User: The target is bL21, a protein of the bacterial large ribosomal subunit, and the binder is a nanobody.

Target: MYAVIKTGGKQYVVEPGQVLKVEKLNLPEGSSVEFEALMVRDDNGVKVGEEAKGVKVKATVVRHGKGKKIIVFKYKAKKHYQRKYGHRQHFTELQINEIVS

Starting nanobody: EVQLVESGGGLVKPGGSLRLSCAASGFTFSDYYMAWFRQAPGKEREFVSAILHDGKGFYADSVKGRFTISRDNAKNSLYLQMNSLRAEDTAVYYCAALYDQSESGSYDYWGQGTLVTVSS

Modelled complex:
């Protein structure tokens, strides 16, 4: 069984019990949060749109953090040079508790 | 070989208490988030509680204030103290382990479960 949720402008495929990183949410660690399912798949098939209405994904905020430092290289053909930048993405780690219909 | 072995389940009256244990072996216990999940007959498995490698615990709303998760890294053991038990807490309880740097977020190891029955 899995569902699709949308948060922070991104969609995520989620399963009950999964821990996933999403775009940072402004919620305290330990908070409960619910998402509407855009799609649900179970043993009986797939529900989307109106058929998925009322299905909720319950989650718990575990922690907030920054991703690993990403080394960004820029290349310019005429100069043949390489530049290196550090960049980190802020995230919220969620424990998916259950999918409730 | 990794093993998670739950114990401490049983029959208890409403309002009673139980303490579950999970003995772990075959991995570096202190590098893992540990969790309890439960599954009642005819229902999907649901999250109960998790504890980070540093001892910080988290709870599903349905158990906050009644259940306490703890771990003993020296004994490779996870515990769940369950107080003020209710009939709705009746389920098979599973111990699970997740590597704290996992990219997938799917729990790596699962125990076989221990049955908790809350009934008069």
């Amino acid at each position: 069984m899995y569902a699709v949720i949308k948060t922070g402008g991104k969609q995520y495929v989620v399963e009950p019990g999964q821990v996933l990183k999403v775009e940072k949410l402004n919620l305290p660690e330990g908070s409960s949060v619910e998402f509407e399912a855009l799609m649900v798949r179970d043993d009986n098939g797939v529900k989307v749109g109106e058929e998925a209405k009322g299905v909720k994904v319950k989650a718990t905020v575990v922690r907030h953090g920054k991703g690993k430092k990403i080394i960004v290289f820029k290349y310019k053909a005429k100069k043949h040079y390489q530049r290196k930048y550090g960049h980190r993405q802020h995230f919220t780690e969620l424990q998916i508790n259950e999918i409730v219909s | 070989e990794v093993q998670l072995v739950e114990s401490g389940g049983g029959l208890v009256k409403p309002g009673g208490s139980l303490r579950l244990s999970c003995a772990a072996s075959g991995f570096t216990f202190s590098d893992y988030y540990m969790a309890w999940f439960r599954q009642a007959p005819g229902k999907e498995r649901e999250f109960v509680s998790a504890i980070l490698h540093d001892g910080k615990g988290f709870y599903a709303d349905s158990v906050k204030g009644r259940f306490t998760i703890s771990r003993d890294n020296a004994k490779n053991s996870l515990y769940l103290q369950m107080n003020s038990l209710r009939a709705e807490d009746t389920a098979v309880y599973y111990c699970a382990a997740l590597y704290d740097q996992s990219e997938s977020g799917s729990y790596d190891y699962w125990g076989q479960g221990t049955l908790v029955t809350v009934s008069s």

Where do they meet?

Model: The site is mostly beta strand, including target residues G17 to K21, T60 to R63 and E93 to E98, with loop residues such as M1 and E29 also involved. The nanobody uses all three CDR loops and part of its framework. Numbering is sequential along each chain, with no antibody scheme. All structures and outcomes here come from a prediction model, so real binding may differ.

User: What does the binder substitution S106H do in the first round?

Model: It ranks better and is carried forward. S106 in CDR3 has no stable contact with the target, whereas histidine rests against target Q18. Binder S104 also gains a backbone hydrogen bond to Q18, so the larger side chain may help settle the loop against that strand.

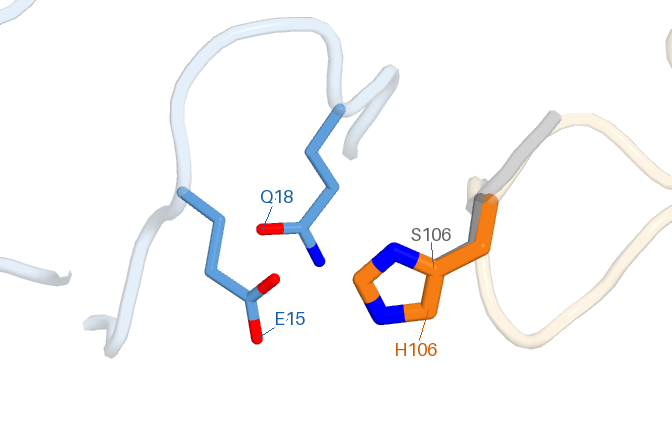
S106H is shown with the old side chain in gray, the new one in orange, and target E15 and Q18 in blue. Throughout, dashed lines are the polar contacts of just the one model drawn; the text follows the consensus of the predictions, so the two can differ.

User: What about Y33E, in CDR1?

Model: Predicted binding is greatly reduced. The tyrosine hydrogen-bonds to target R63 and E93 and lies against E93. With glutamate, the nanobody cannot be placed reliably, plausibly because its negative charge repels E93. Y33 stays.

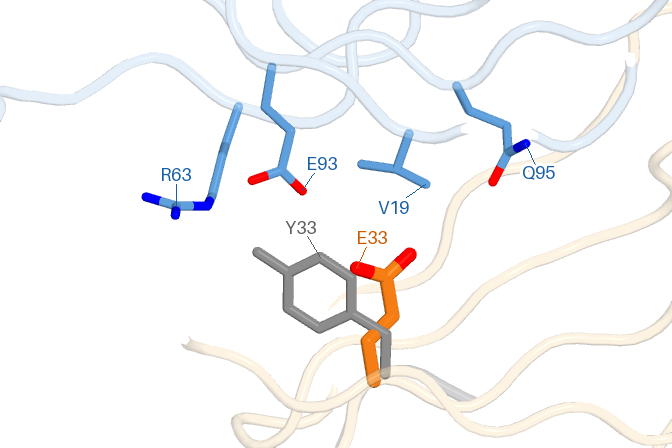
Y33E is shown with target V19, R63, E93 and Q95.

User: How does H106P fare?

Model: It comes out far behind. Histidine's contact with target Q18 gives way to an uncertain binding arrangement. Proline restricts the backbone and may disturb the neighbouring binder G105, which forms a backbone hydrogen bond with target V19.

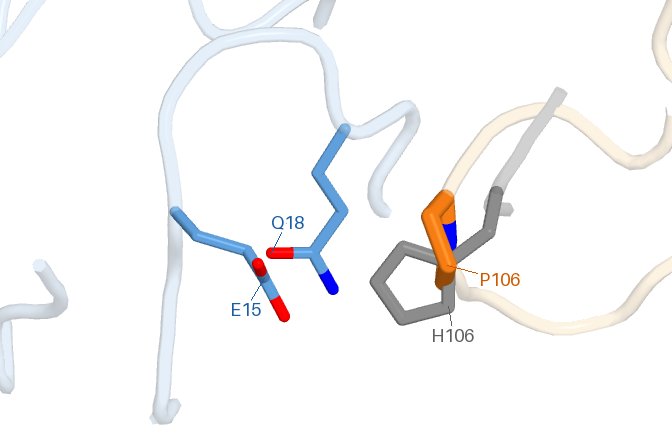
H106P appears beside target E15 and Q18.

User: And H106Y?

Model: This ranks worse, so histidine remains. Tyrosine still touches target Q18 and adds packing and a hydrogen bond with target E15, but binder S104 loses its backbone bond to Q18. Accommodating the larger ring may cost the loop more than the new contacts return.

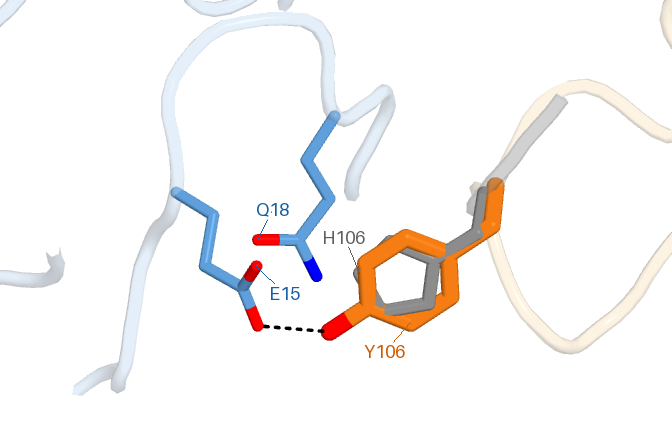
H106Y is drawn with target E15 and Q18.

User: What happens with L98Q, also in CDR3?

Model: Predicted binding drops sharply. Leucine sits against target V19, and the glutamine variant has no dependable pose. A polar amide is probably a poor partner for that hydrophobic valine.

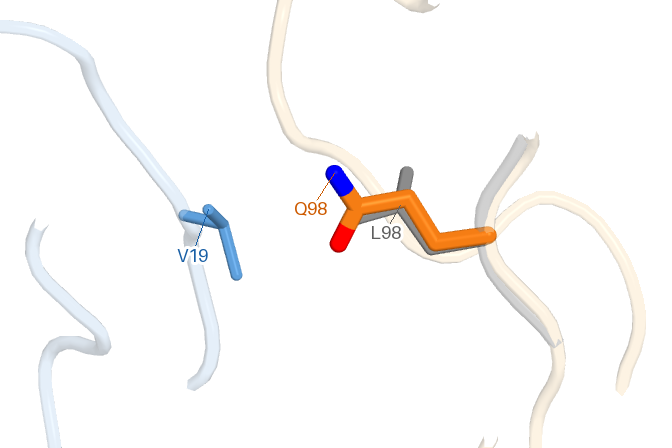
L98Q is overlaid on the earlier pose beside target V19.

User: What does S104N do?

Model: Predicted binding is essentially unchanged, and serine stays. Both residues make a backbone hydrogen bond from CDR3 to target Q18, which may explain why the exchange matters so little.

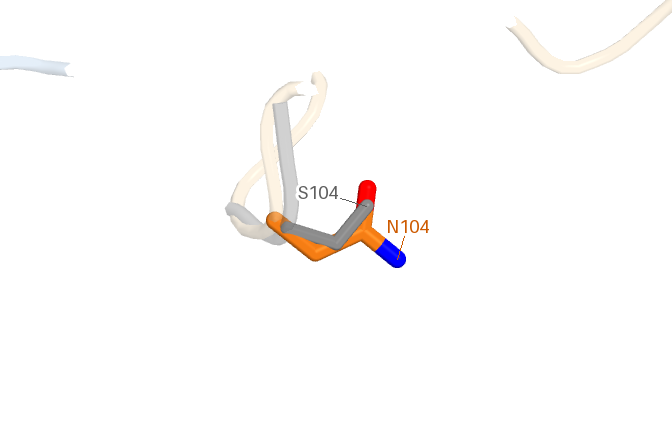
S104N is shown with no target residue near enough to draw.

User: How about F58S, in CDR2?

Model: It comes out behind the best design so far. Phenylalanine covers target E29, G30 and V62, while serine contacts target T60 in a shifted pose. Binder Y33, F47 and A50 gain packing against target V19, G17 and Q95, respectively, and binder E46 moves away from the like-charged target E98. However, the salt bridge from binder K56 to target E29 is lost, as is the hydrogen bond from binder D61 to target S32. Serine may be too small and polar to hold this side in place.

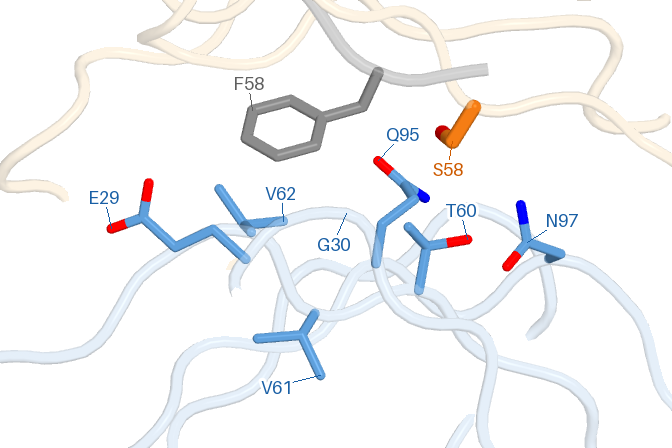
F58S is shown among target residues including E29, G30, T60 and V62.

User: What is the effect of E103Y?

Model: The design ranks worse. E103 in CDR3 forms a salt bridge with target K68, which tyrosine only grazes. Losing the charge pair is the likely cost.

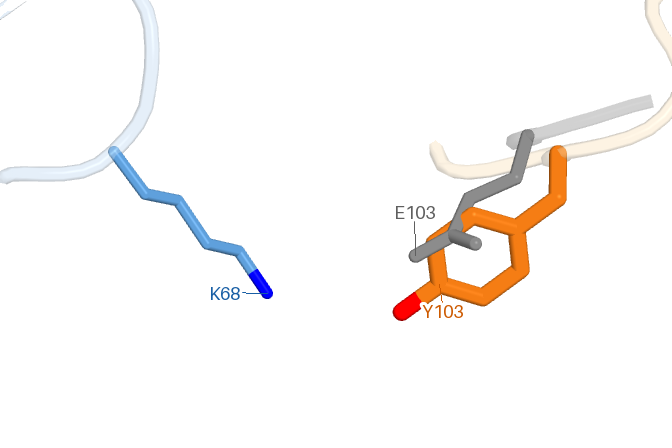
E103Y appears with target K68.

User: And Y107Q?

Model: It ranks far worse. This CDR3 tyrosine lies against target V19 and hydrogen-bonds to target Q95, and no reliable complex emerges with glutamine. Glutamine can form hydrogen bonds, but probably lacks the reach and ring surface to serve both partners.

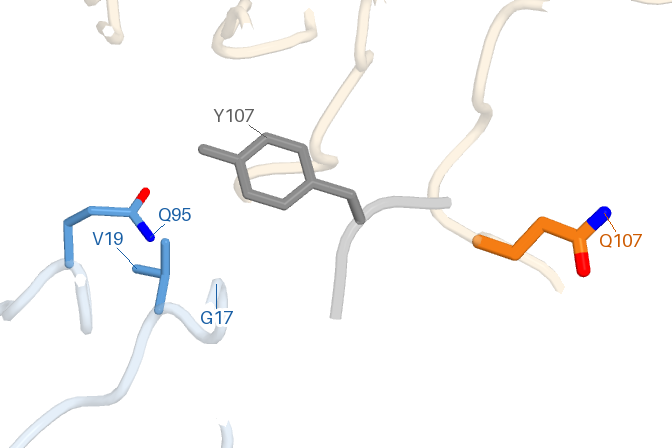
Y107Q is overlaid on the earlier pose with target G17, V19 and Q95.

User: What does the round with L98P show?

Model: Predicted binding is much reduced, and the nanobody's placement becomes uncertain. Proline probably cannot reproduce leucine's packing against target V19, and it may also distort the base of CDR3.

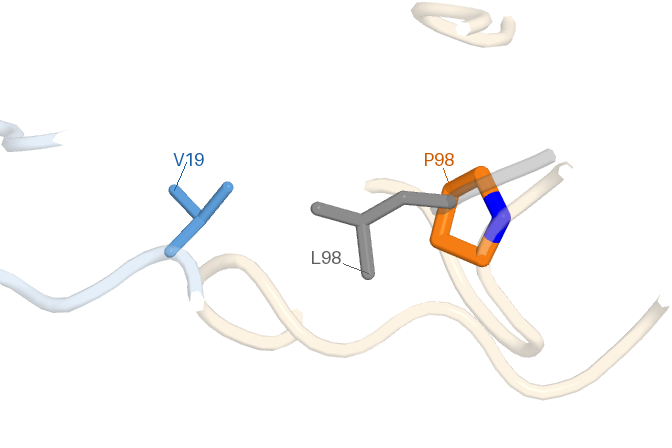
L98P is laid onto the earlier pose near target V19.

User: How does F58I compare?

Model: It comes out ahead, joining S106H in the best design so far. Where phenylalanine touches target E29, G30 and V62, isoleucine nestles against T60 and V62. Since serine also reaches T60 yet ranks worse, the advantage seems to lie in a compact hydrophobic group that keeps hold of V62.

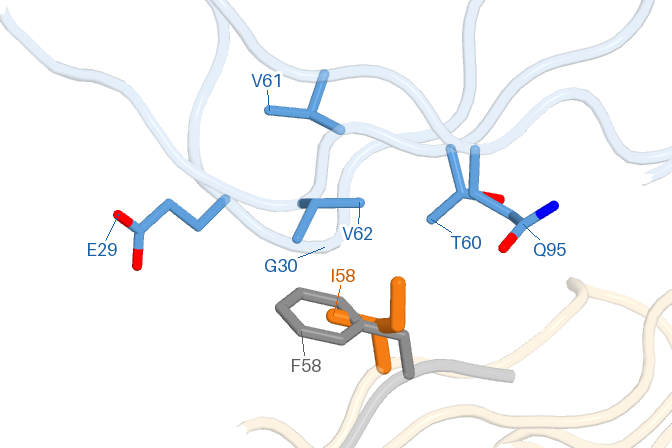
F58I is drawn with target residues including E29, G30, T60 and V62.

User: On that design, what does H106I do?

Model: It ranks about level, and histidine is kept. Histidine here touches target E15 and Q18, while isoleucine touches only Q18. This suggests that packing against Q18 is enough, with no special need for histidine's ring.

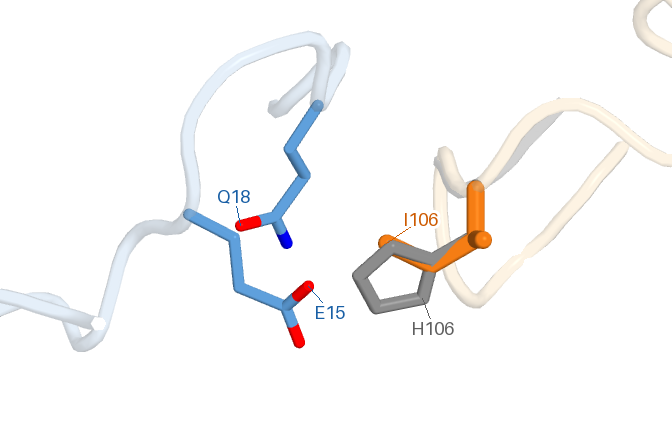
H106I is shown near target E15 and Q18.

User: What about K56S, in CDR2?

Model: It falls far behind in the prediction. Lysine lies along target E29 and forms a salt bridge with it, while the serine variant finds no convincing pose. A short, neutral side chain presumably cannot replace that long, charged anchor.

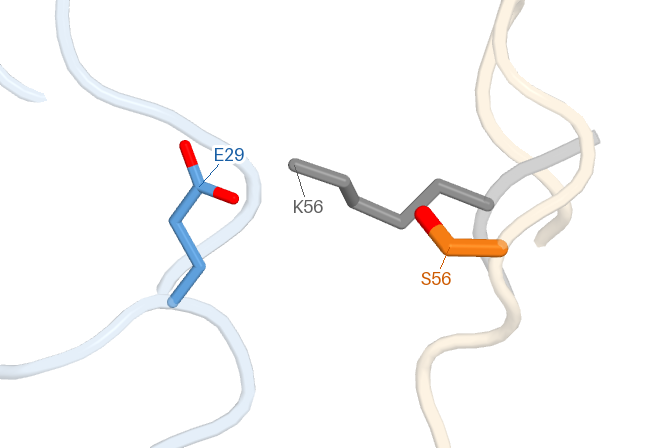
K56S is overlaid on the earlier pose beside target E29.

User: How does H106P fare now that I58 is present?

Model: It again ranks far worse. Histidine's packing against target E15 and Q18 dwindles to a glancing contact with Q18. Binder S102 gains a backbone hydrogen bond to target K21, and binder S104 touches target L20 and bonds to the K21 backbone. The loop appears to rearrange around proline, and its new contacts do not compensate.

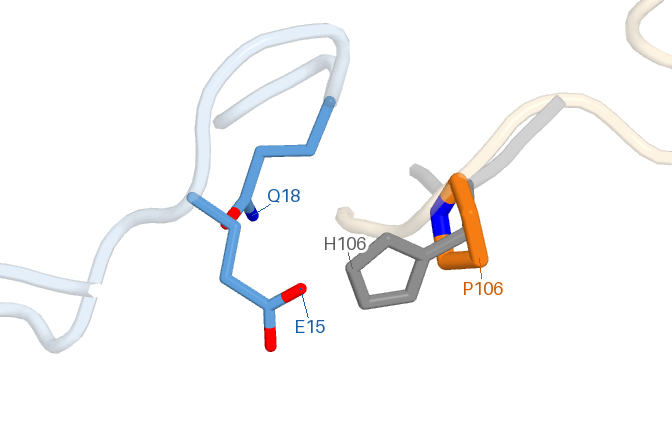
H106P is drawn alongside target E15 and Q18.

User: And G105L, next door?

Model: Predicted binding is severely reduced. Glycine pairs its backbone with that of target V19, and with leucine the complex is no longer confidently modelled. Such a close approach may leave no room for a bulky side chain, or may need glycine's flexibility.

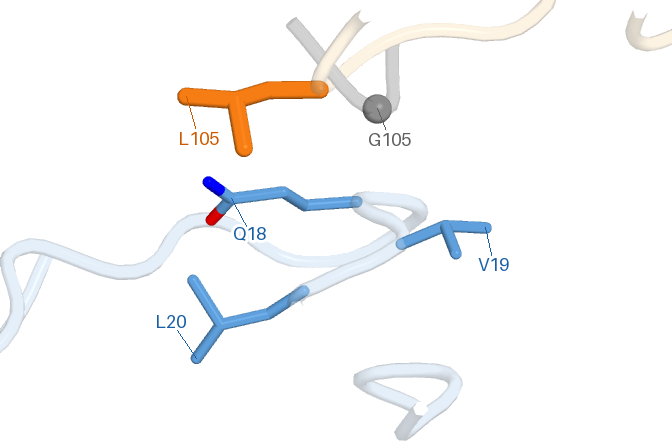
G105L appears with target Q18, V19 and L20.

User: What happens with Y107F?

Model: This comes out far behind, with no trustworthy pose. Phenylalanine retains the ring that tyrosine sets against target V19 but lacks the hydroxyl that bonds to target Q95. Taken with Y107Q, this suggests that the position needs both features.

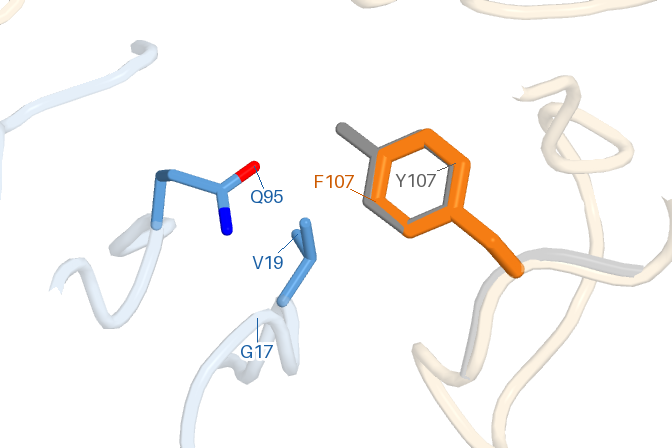
Y107F is laid onto the earlier pose with target G17, V19 and Q95.

User: What does Y33R do?

Model: Predicted binding is greatly improved, and the substitution is carried forward. Tyrosine touches target V62 and E93 and hydrogen-bonds to R63 and E93. Arginine instead forms a salt bridge with E93, which apparently outweighs sitting near the positive R63. In the framework, binder E44 picks up a contact with target M1, and binder F47 a backbone hydrogen bond with target N97, both also seen in the starting design.

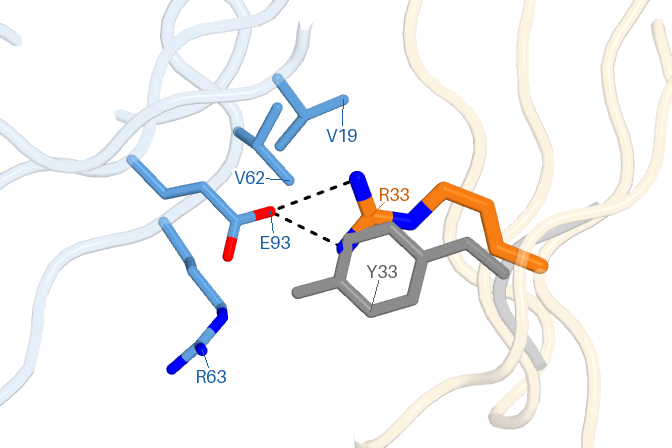
Y33R is shown with target V19, V62, R63 and E93.

User: And R33D from there?

Model: It ranks far worse, so arginine stays. The salt bridge to target E93 disappears, and aspartate makes no lasting contact. As with glutamate at this position, repulsion from E93 is a reasonable explanation.

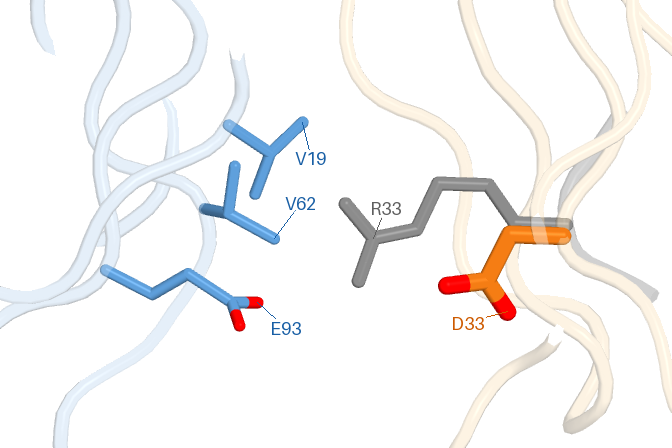
R33D is drawn with target V19, V62 and E93.

User: How about Y59Q, in CDR2?

Model: Predicted binding is about the same, and tyrosine is retained. Either residue only brushes target T60, so this position seems peripheral.

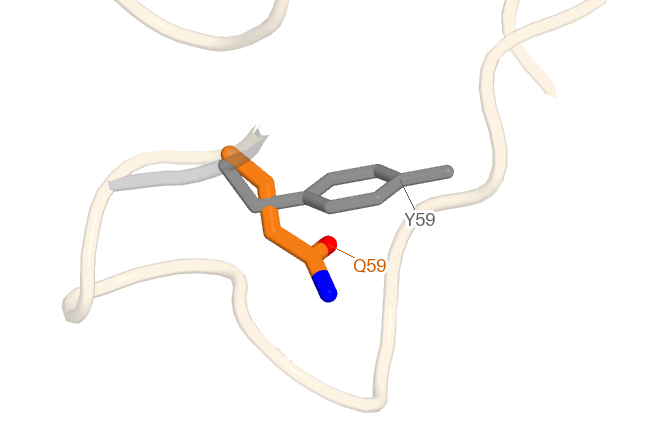
Y59Q is shown with no target residue close enough to include.

User: Which design is best overall?

Model: The one carrying Y33R, F58I and S106H, which ranks far better than the start and has a confidently predicted interface.

Final nanobody: EVQLVESGGGLVKPGGSLRLSCAASGFTFSDYRMAWFRQAPGKEREFVSAILHDGKGIYADSVKGRFTISRDNAKNSLYLQMNSLRAEDTAVYYCAALYDQSESGHYDYWGQGTLVTVSS

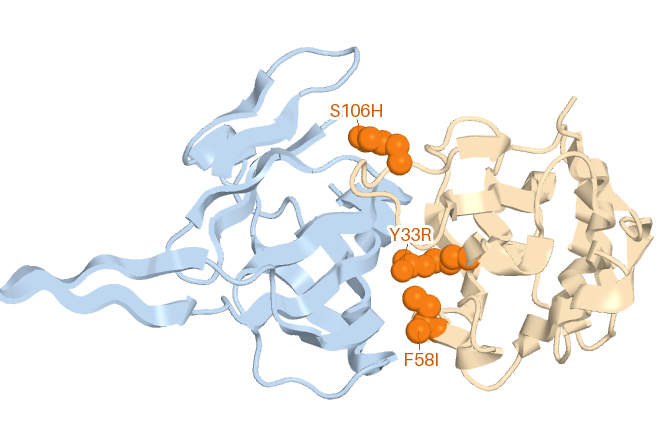
The whole final complex has the target in pale blue, the binder in pale orange, and the side chains that differ from the start as orange spheres.

User: What does this target want from a binder?

Model: The predictions favor complementary charges around hydrophobic contacts with two target valines. For charge, they favor binder R33 facing target E93, binder K56 facing target E29, and binder E103 near a target lysine, which is K21 in the final design and K68 earlier. For packing, they favor a compact hydrophobic residue at binder position 58 against target V62, leucine at 98 against target V19, and tyrosine at 107 to cover V19 while bonding to target Q95.

In CDR3, they also favor glycine at 105 for backbone pairing with target V19, and a medium-sized residue at 106, histidine or isoleucine, against target Q18. Framework contacts, such as binder F47 with target Q95 and N97, complete the modelled interface but are untested, while binder positions 104 and 59 tolerate the substitutions tried.

The predictions argue against an acidic residue at binder position 33, proline at 98 or 106, glutamine at 98, serine at 56 or 58, bulk at 105, tyrosine at 103 or 106, and loss of the ring or hydroxyl at 107.